# Nanobody design against a Nonlabens acetyltransferase

Target, an acetyltransferase from Nonlabens (possibly a single domain of it): MKRKDLEQQYKELGNQLPMQYPDLNFKNHCYWRIALDQAVGDQWNRHISSPAYKNLSDQQLEDVVSHLKSYQQDEKLLDQHNRDSLKWRGKL

Starting nanobody, numbered sequentially along its chain: DVQLVESGGGLVQPGGSLRLSCAASGRDPSLKVTGWFRQAPGKEREFVVAITTNGNTNDAVSLEGRFTISRDNAKNTVYLQINSLRPEDTAVYYCASARRILFVGGKGLESGGYWGQGTLVTVSS

The predicted pose of the binder on its target:
């Protein structure tokens, strides 16, 4: 899959997820944070320059898109990955 | 019980602009997303844009940012601003409101959503 197509999916998925889980009150960037942190196993900003979607490796971007797709079908996974993100950030 | 009433459709020239309104009557606190869908003749209904009660928005990428959604909570009304209209934008535009929108496998509202009757937008020179 071309890099450009993955970047488009990244943007689309982050904007779609708030429409699926409005009761969580997450903004699009919350879903990007959750997936990015999971892909790097830490607070992503410590490893990747902003904007993330331009600075991830191709494999990392594939992983992020895969996580975002999984959240559309698996709210428990989303919750677990959000908990991981918060733990890495010292907020849990 | 909720009824949605669209207004603002009509005939416009290419390059023009139009504002559609979706007024909701009644209250259902479970309705968290309101959006616009459209159906051109002979085509399937497609997602255009949506907004959540907390202000998150999402528009279809193919629309190139020409469609802007906003909400006036005091009037219980959602607006769709359409700019740079093109002939391919000709369609019946439907307002819809639901608990959520599911994008996997389609463009559907979750069951229990409400639809308006639609307002026709025709773009022709």
């Amino acid at each position: 899959m071309k890099r450009k197509d993955l970047e488009q999916q990244y943007k689309e998925l982050g904007n779609q997820l708030p429409m699926q889980y409005p009761d969580l009150n997450f903004k699009n960037h919350c879903y990007w944070r959750i997936a990015l942190d999971q892909a790097v196993g830490d607070q992503w900003n410590r490893h990747i320059s902003s904007p993330a979607y331009k600075n991830l490796s191709d494999q990392q971007l594939e992983d992020v898109v895969s996580h975002l797709k999984s959240y559309q079908q698996d709210e428990k996974l989303l919750d677990q990955h959000n908990r991981d993100s918060l733990k890495w950030r010292g907020k849990l | 019980d909720v009824q949605l009433v669209e207004s603002g459709g009509g005939l416009v020239q290419p390059g023009g602009s139009l504002r559609l309104s979706c007024a909701a009557s009644g209250r259902d606190p479970s309705l968290k997303v309101t959006g616009w869908f459209r159906q051109a003749p002979g085509k399937e209904r497609e997602f255009v844009v949506a907004i959540t009660t907390n202000g998150n928005t999402n528009d279809a990428v193919s629309l190139e940012g020409r469609f802007t959604i906003s909400r006036d909570n005091a009037k219980n009304t959602v607006y769709l601003q359409i700019n740079s209209l093109r002939p391919e934008d000709t369609a019946v535009y439907y307002c819809a409101s639901a608990r959520r929108i599911l994008f996997v496998g389609g463009k559907g509202l979750e069951s229990g959503g409400y639809w308006g009757q639609g307002t026709l937008v025709t773009v022709s020179s």

All structures and binding effects here are computed, and experiments would be needed to confirm them.

## Trial 1

The binder's L102, in CDR3, packs against target Q20. What does L102->H do?

Predicted affinity is essentially unchanged, so the starting design remains the current lead. Histidine still rests on Q20. Binder K32 gains a salt bridge to target D23 and binder I101 a backbone hydrogen bond to Q20, while binder V104 leaves target Q72 and Q73. These shifts may offset one another.

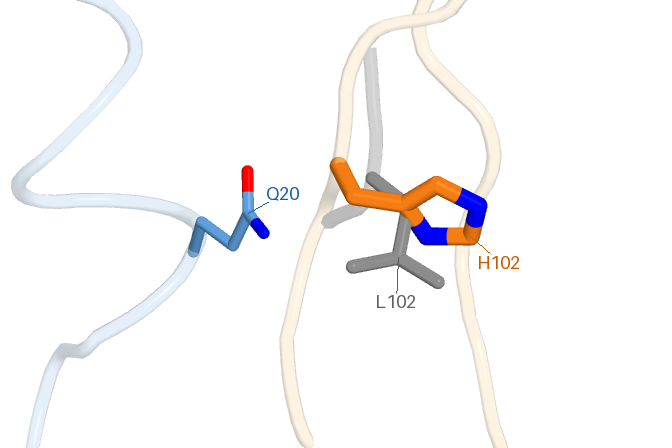
L102->H beside target Q20, with the old side chain gray, the new one orange and target residues blue. Here and below, any dashes link polar atoms that lie close in one sampled model; the discussion ignores those that don't recur across predictions.

## Trial 2

In CDR1, binder K32 lies against target P22, while binder L102 meets target Q20. How does K32->E + L102->Q fare?

The pair is computed to be unfavorable. Each new side chain only grazes its target partner. Glutamate also brings negative charge near target D23, which could repel it, but neither replacement can be blamed individually.

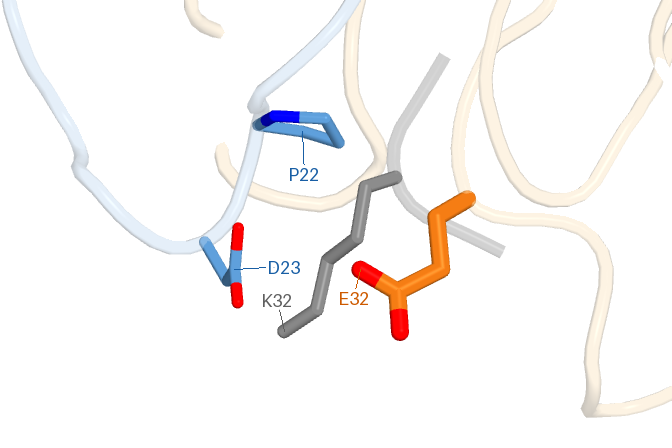
K32->E with target P22 and D23.

## Trial 3

Binder R100, in CDR3, packs against target Q20 and P22. What follows from R100->P?

The replacement is predicted to be severely damaging, and no reliable bound arrangement emerges. Proline restricts the backbone and lacks an amide hydrogen. It may therefore distort the loop just where the next binder residue, I101, hydrogen-bonds to the main chain of target M19.

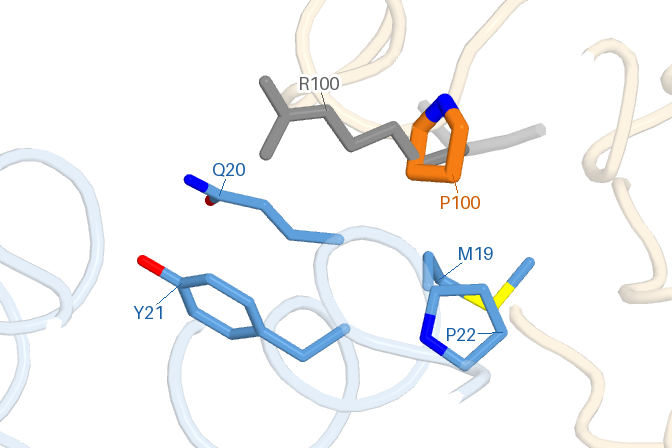
R100->P with target M19, Q20, Y21 and P22.

## Trial 4

Binder N54, in CDR2, only brushes target N25 and K27. What is the effect of N54->K?

It is predicted to be tolerated without gain, and the current lead stays. Lysine packs against N25, but binder N56 loses its hydrogen bond to the backbone of target F26. One contact seems to be traded for another of similar worth.

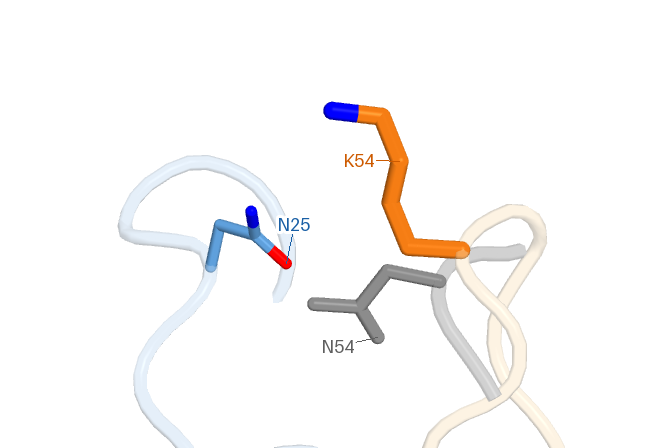
N54->K beside target N25.

## Trial 5

Binder L102 rests on target Q20. How does L102->V compare?

Predicted affinity rises, and this design becomes the current lead. Valine keeps the Q20 contact. Binder K32 forms a salt bridge with target D23, binder I101 adds a backbone bond to Q20, and binder V104 leaves target Q72 and Q73.

Histidine produced the same shifts without a benefit, so these contacts alone do not explain the gain. Valine branches at its beta carbon and favors an extended backbone, which may steady this stretch of CDR3.

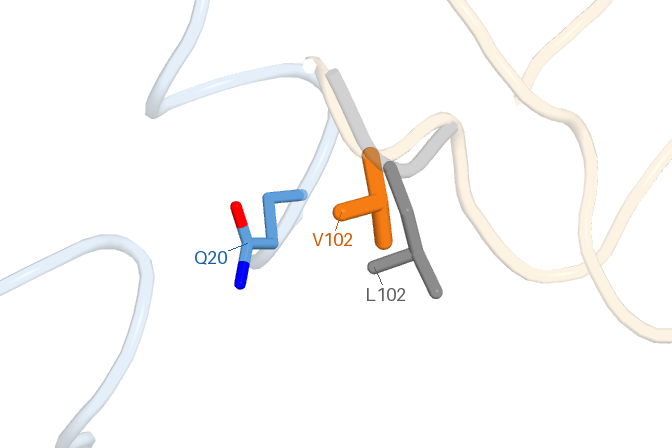
L102->V beside target Q20.

## Trial 6

Binder F103, in CDR3, lies against Q16 and M19 in a helical part of the target. What happens with F103->P?

This is predicted to weaken binding greatly, and the model cannot place the binder with confidence. Proline both removes the aromatic ring and constrains the backbone, so either change could be responsible.

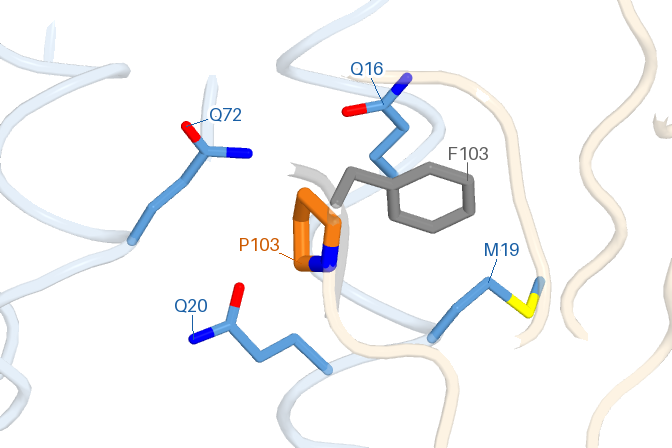
F103->P with target Q16, M19, Q20 and Q72.

## Trial 7

With binder F103 again packed on target Q16 and M19, what does F103->L do?

Predicted affinity falls sharply. Leucine keeps Q16 but loses M19, and new packing of binder T52 on target P22 does not compensate. Hydrophobicity alone appears insufficient here. Methionine packs well against aromatic rings, and leucine offers neither that flat face nor the same reach.

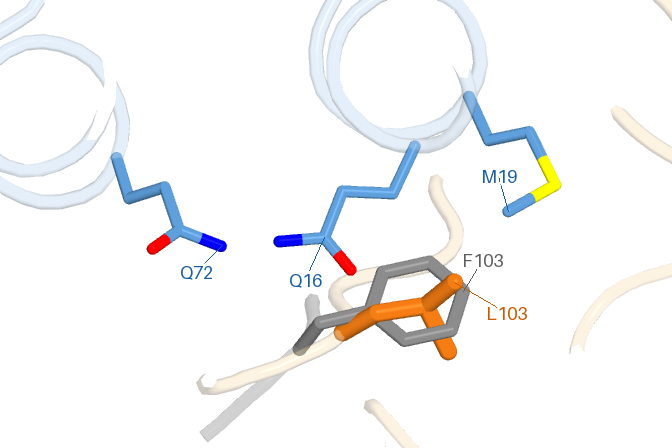
F103->L with target Q16, M19 and Q72.

## Trial 8

Binder V33, in CDR1, touches target M19 and P22. What comes of V33->R?

The replacement is computed to be strongly unfavorable, with no dependable model of the complex. Valine fits compactly against these nonpolar side chains. Arginine is much longer and charged, so it probably crowds the site and is hard to bury there.

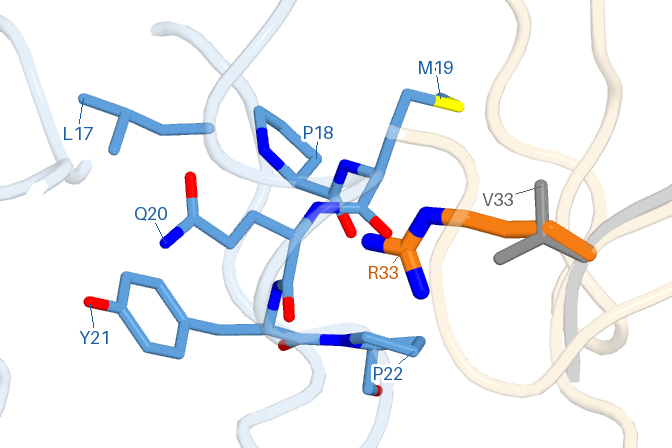
V33->R, laid onto the earlier design's pose, with target residues L17 through P22.

## Trial 9

Binder V102 packs against target Q20. How does V102->T perform?

Predicted affinity holds steady, and the current lead keeps valine. Threonine also packs on Q20. It has nearly the same branched shape, with a hydroxyl in place of a methyl, suggesting that shape matters more than hydrophobicity at this position.

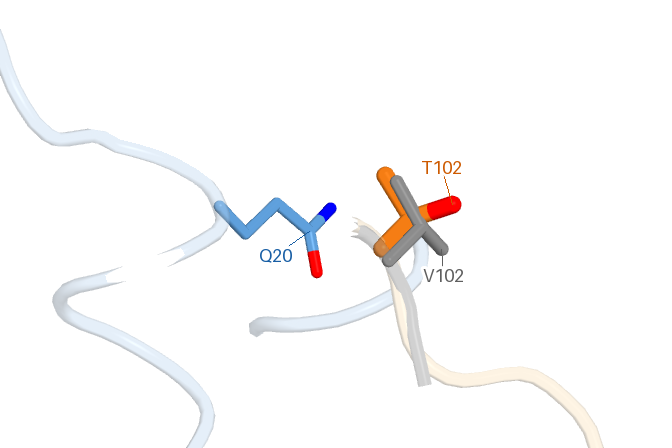
V102->T beside target Q20.

## Trial 10

The ring of binder F103 contacts target Q16 and M19. What is the result of F103->Q?

The change is predicted to be highly damaging. Glutamine retains Q16 but not M19, and binder I101 loses its backbone bond to target Q20. A flexible polar side chain seems a poor partner for the methionine, and the disturbance appears to spread along the loop.

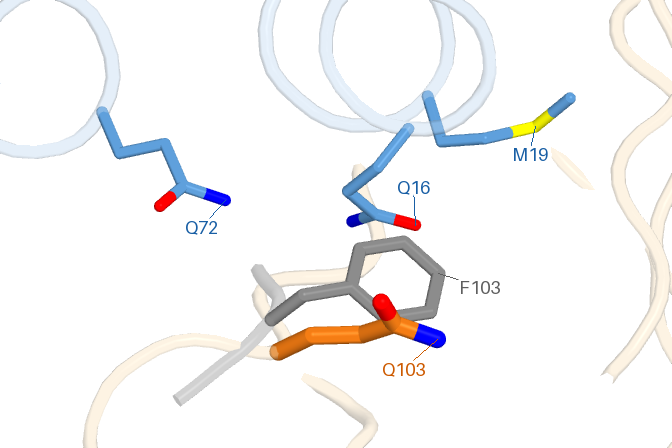
F103->Q with target Q16, M19 and Q72.

## Trial 11

Binder F103 sits against target Q16 and M19. How does the design respond to F103->V?

A steep fall in predicted affinity follows. Valine touches Q16, and its backbone hydrogen-bonds to target Q72, but the M19 contact disappears. The side chain is probably too short to cover the methionine, and the added bond does not make up for it.

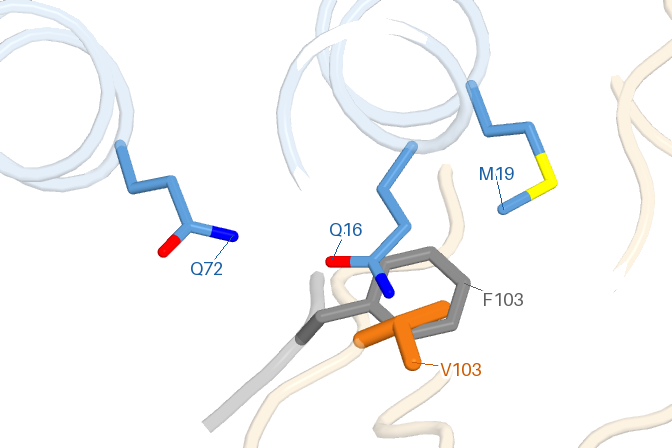
F103->V with target Q16, M19 and Q72.

## Trial 12

In CDR3, binder R99 only skims target P22, and binder L109 has no consistent target contact. What does R99->K + L109->I do?

Together they are predicted to strengthen binding, and both pass into the current lead. Lysine still only skims P22, and isoleucine makes no lasting contact, but binder R100 gains a hydrogen bond to the backbone of target Q20. The benefit may be indirect, through the way CDR3 is held. Neither replacement is tested alone, so the credit cannot be divided.

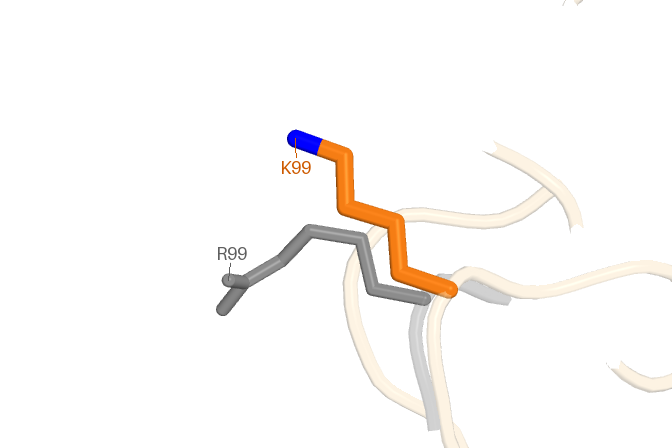
R99->K, with no target residue near enough to be drawn.

## Trial 13

Binder I101, in CDR3, pairs its backbone with those of target M19 and Q20. What is the effect of I101->G?

It is computed to be very unfavorable. Glycine keeps the bond to M19 but loses that to Q20, and binder V102 comes off Q20. A new hydrogen bond from binder N54 to target N25 does not offset this. Glycine's flexibility probably loosens the loop, suggesting that a side chain can matter even where the backbone makes the contacts.

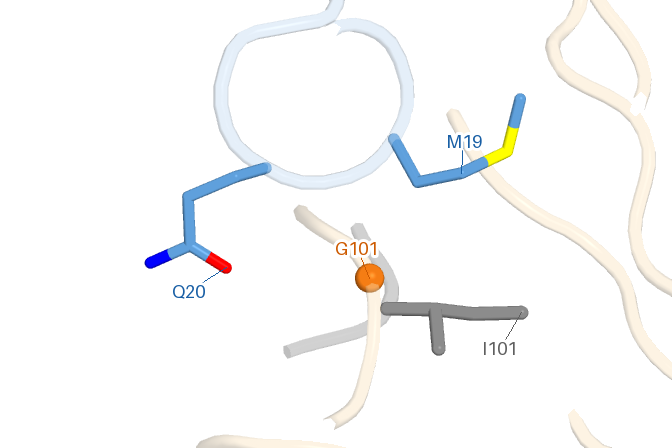
I101->G with target M19 and Q20.

## Trial 14

Binder N56, in CDR2, packs against target P18 and K27 and hydrogen-bonds to the backbone of target F26. How does N56->S fare?

The replacement is predicted to be advantageous and joins the current lead. Serine keeps only the P18 contact, so its own interactions do not explain the gain. In this design, binder N54 hydrogen-bonds to target N25 and K27. A smaller residue at 56 may help CDR2 settle against that target loop.

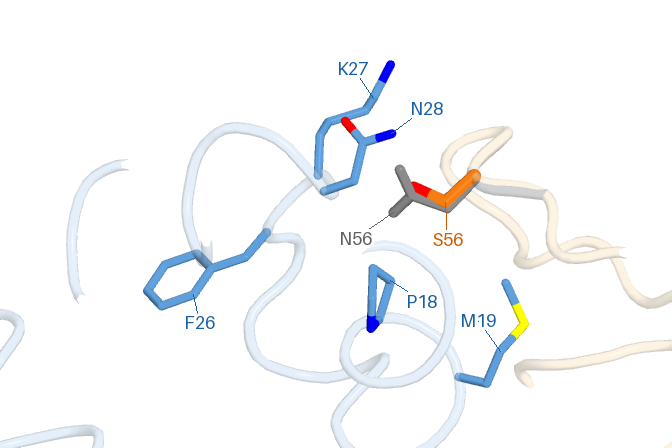
N56->S with target P18, M19, F26, K27 and N28.

## Trial 15

Binder R100 now packs on target Q20 and hydrogen-bonds to its backbone. What happens with R100->F?

Predicted affinity stays about level, so arginine is retained. Phenylalanine gives up the hydrogen bond but packs against both Q20 and target P22. Aromatic rings sit well on proline, which may balance the loss. Positive charge seems dispensable here, so the earlier result with proline more likely reflects its short reach or backbone constraint.

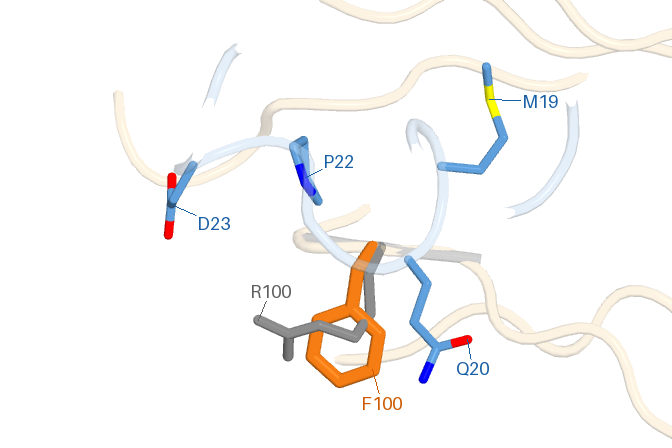
R100->F with target M19, Q20, P22 and D23.

## Trial 16

Binder T52, in CDR2, rests against target M19. What follows from T52->D?

Predicted affinity falls heavily. Aspartate makes only a glancing contact with M19, although binder A50 now packs there. Binder N54 loses its hydrogen bonds to the backbone of target N25 and to target K27, and binder S56 leaves target P18. A charge beside the nonpolar methionine is probably costly and may displace much of CDR2.

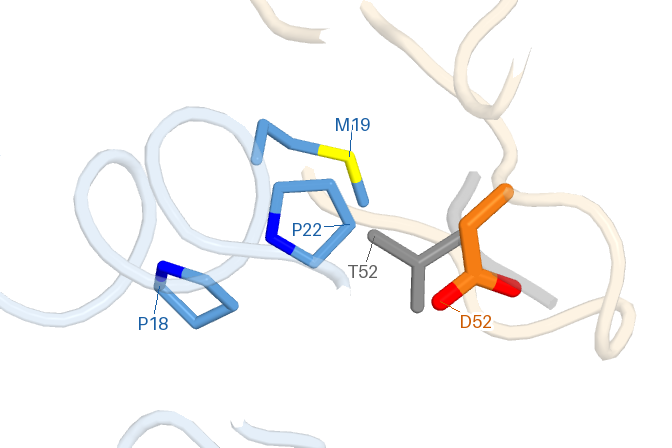
T52->D with target P18, M19 and P22.

## Trial 17

The backbone of binder I101 bonds to target M19 and Q20. How does I101->L compare?

It is predicted to be tolerated with no clear benefit, and isoleucine stays. Leucine preserves the backbone pairing. Binder N54 gains packing on target K27, while binder R100 loses its hydrogen bond to Q20. Set beside the glycine result, this suggests that a substantial side chain supports the loop, with some latitude in its shape.

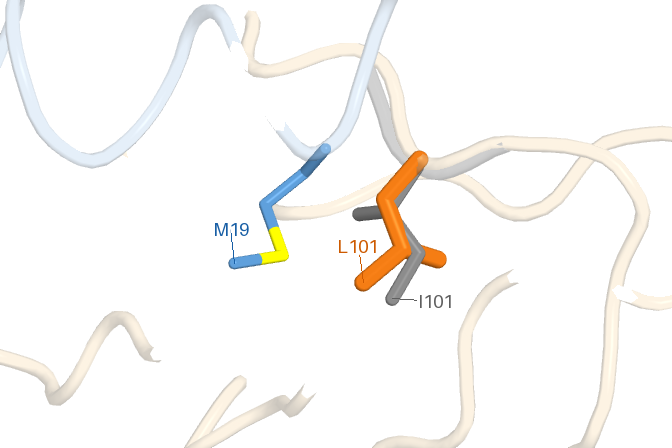
I101->L beside target M19.

## Trial 18

Binder F103 still packs against target Q16 and M19. What does F103->T do?

This is predicted to weaken binding substantially. Like valine, threonine touches Q16 and bonds through its backbone to target Q72, but misses M19. Binder I101 also loses its backbone bond to target Q20, and binder N54 its bond to the backbone of target N25. Lost coverage of M19 is again the likely cause.

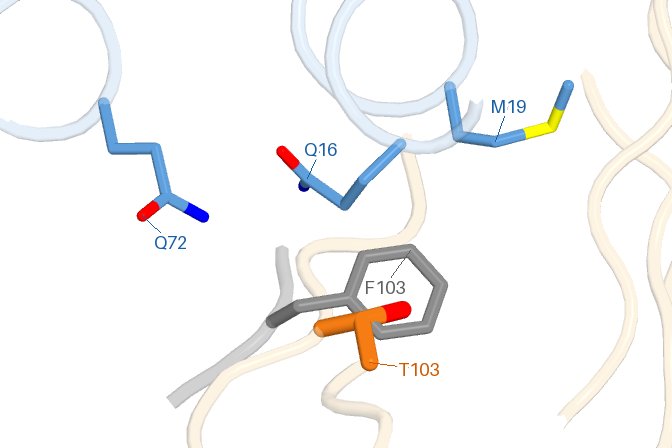
F103->T with target Q16, M19 and Q72.

## Trial 19

Binder N54 now hydrogen-bonds to the side chain and backbone of target N25, and through its own backbone to target K27. What is the result of N54->W?

The replacement is computed to be strongly unfavorable, leaving the current lead in place. Tryptophan packs on N25, but those hydrogen bonds vanish and binder S56 loses target P18. The rigid, bulky ring probably pushes CDR2 away. Lysine, tolerated earlier, is more flexible and replaced an asparagine that was then scarcely engaged.

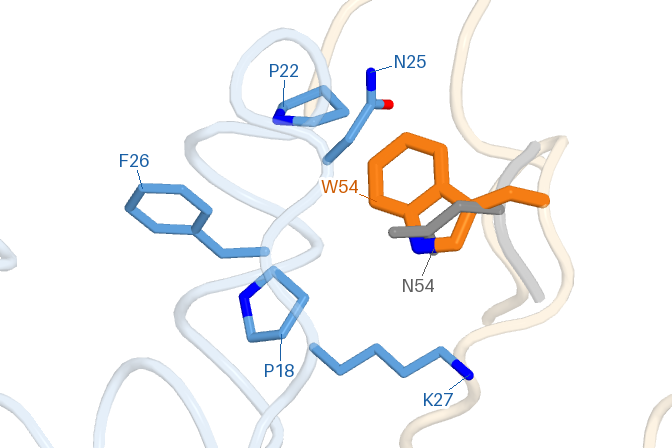
N54->W with target P18, P22, N25, F26 and K27.

## What this target wants from a binder

The best design comes from trial 14 and carries N56->S + R99->K + L102->V + L109->I. Its predicted affinity is far higher than that of the start, and its interface is modelled with confidence.

Final sequence: DVQLVESGGGLVQPGGSLRLSCAASGRDPSLKVTGWFRQAPGKEREFVVAITTNGSTNDAVSLEGRFTISRDNAKNTVYLQINSLRPEDTAVYYCASAKRIVFVGGKGIESGGYWGQGTLVTVSS

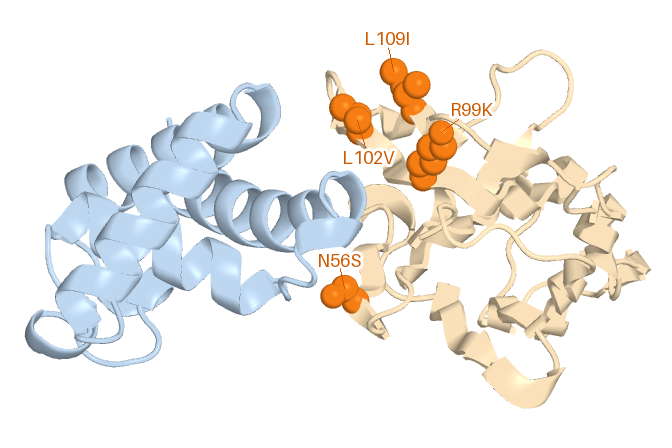
The whole final complex, with the target pale blue, the binder pale orange and the side chains that differ from the start as orange spheres.

The predictions favor a close, uncharged fit around target M19. Binder F103 covers it along with target Q16, and every nonaromatic replacement tried there is very costly. Binder V33 and T52 also meet M19 and appear to need compact, neutral side chains. Binder N58 and framework V61 extend the contact along the target helix toward Q8, though neither is varied.

In CDR3, the predictions favor backbone pairing with target M19 and Q20, supported by isoleucine or leucine at binder position 101 and a small branched residue, valine or threonine, at 102. Position 100 accepts arginine or phenylalanine against Q20, and K99 with I109 helps as a pair. Nearby, binder K32 in CDR1 supplies a positive partner for target D23. In CDR2, the favored combination is a hydrogen-bonding asparagine at 54, facing target N25 and K27, with a small serine at 56 against target P18.

The predictions argue against charged residues at binder positions 33 and 52, tryptophan at 54, proline at 100, glycine at 101 and loss of the aromatic ring at 103.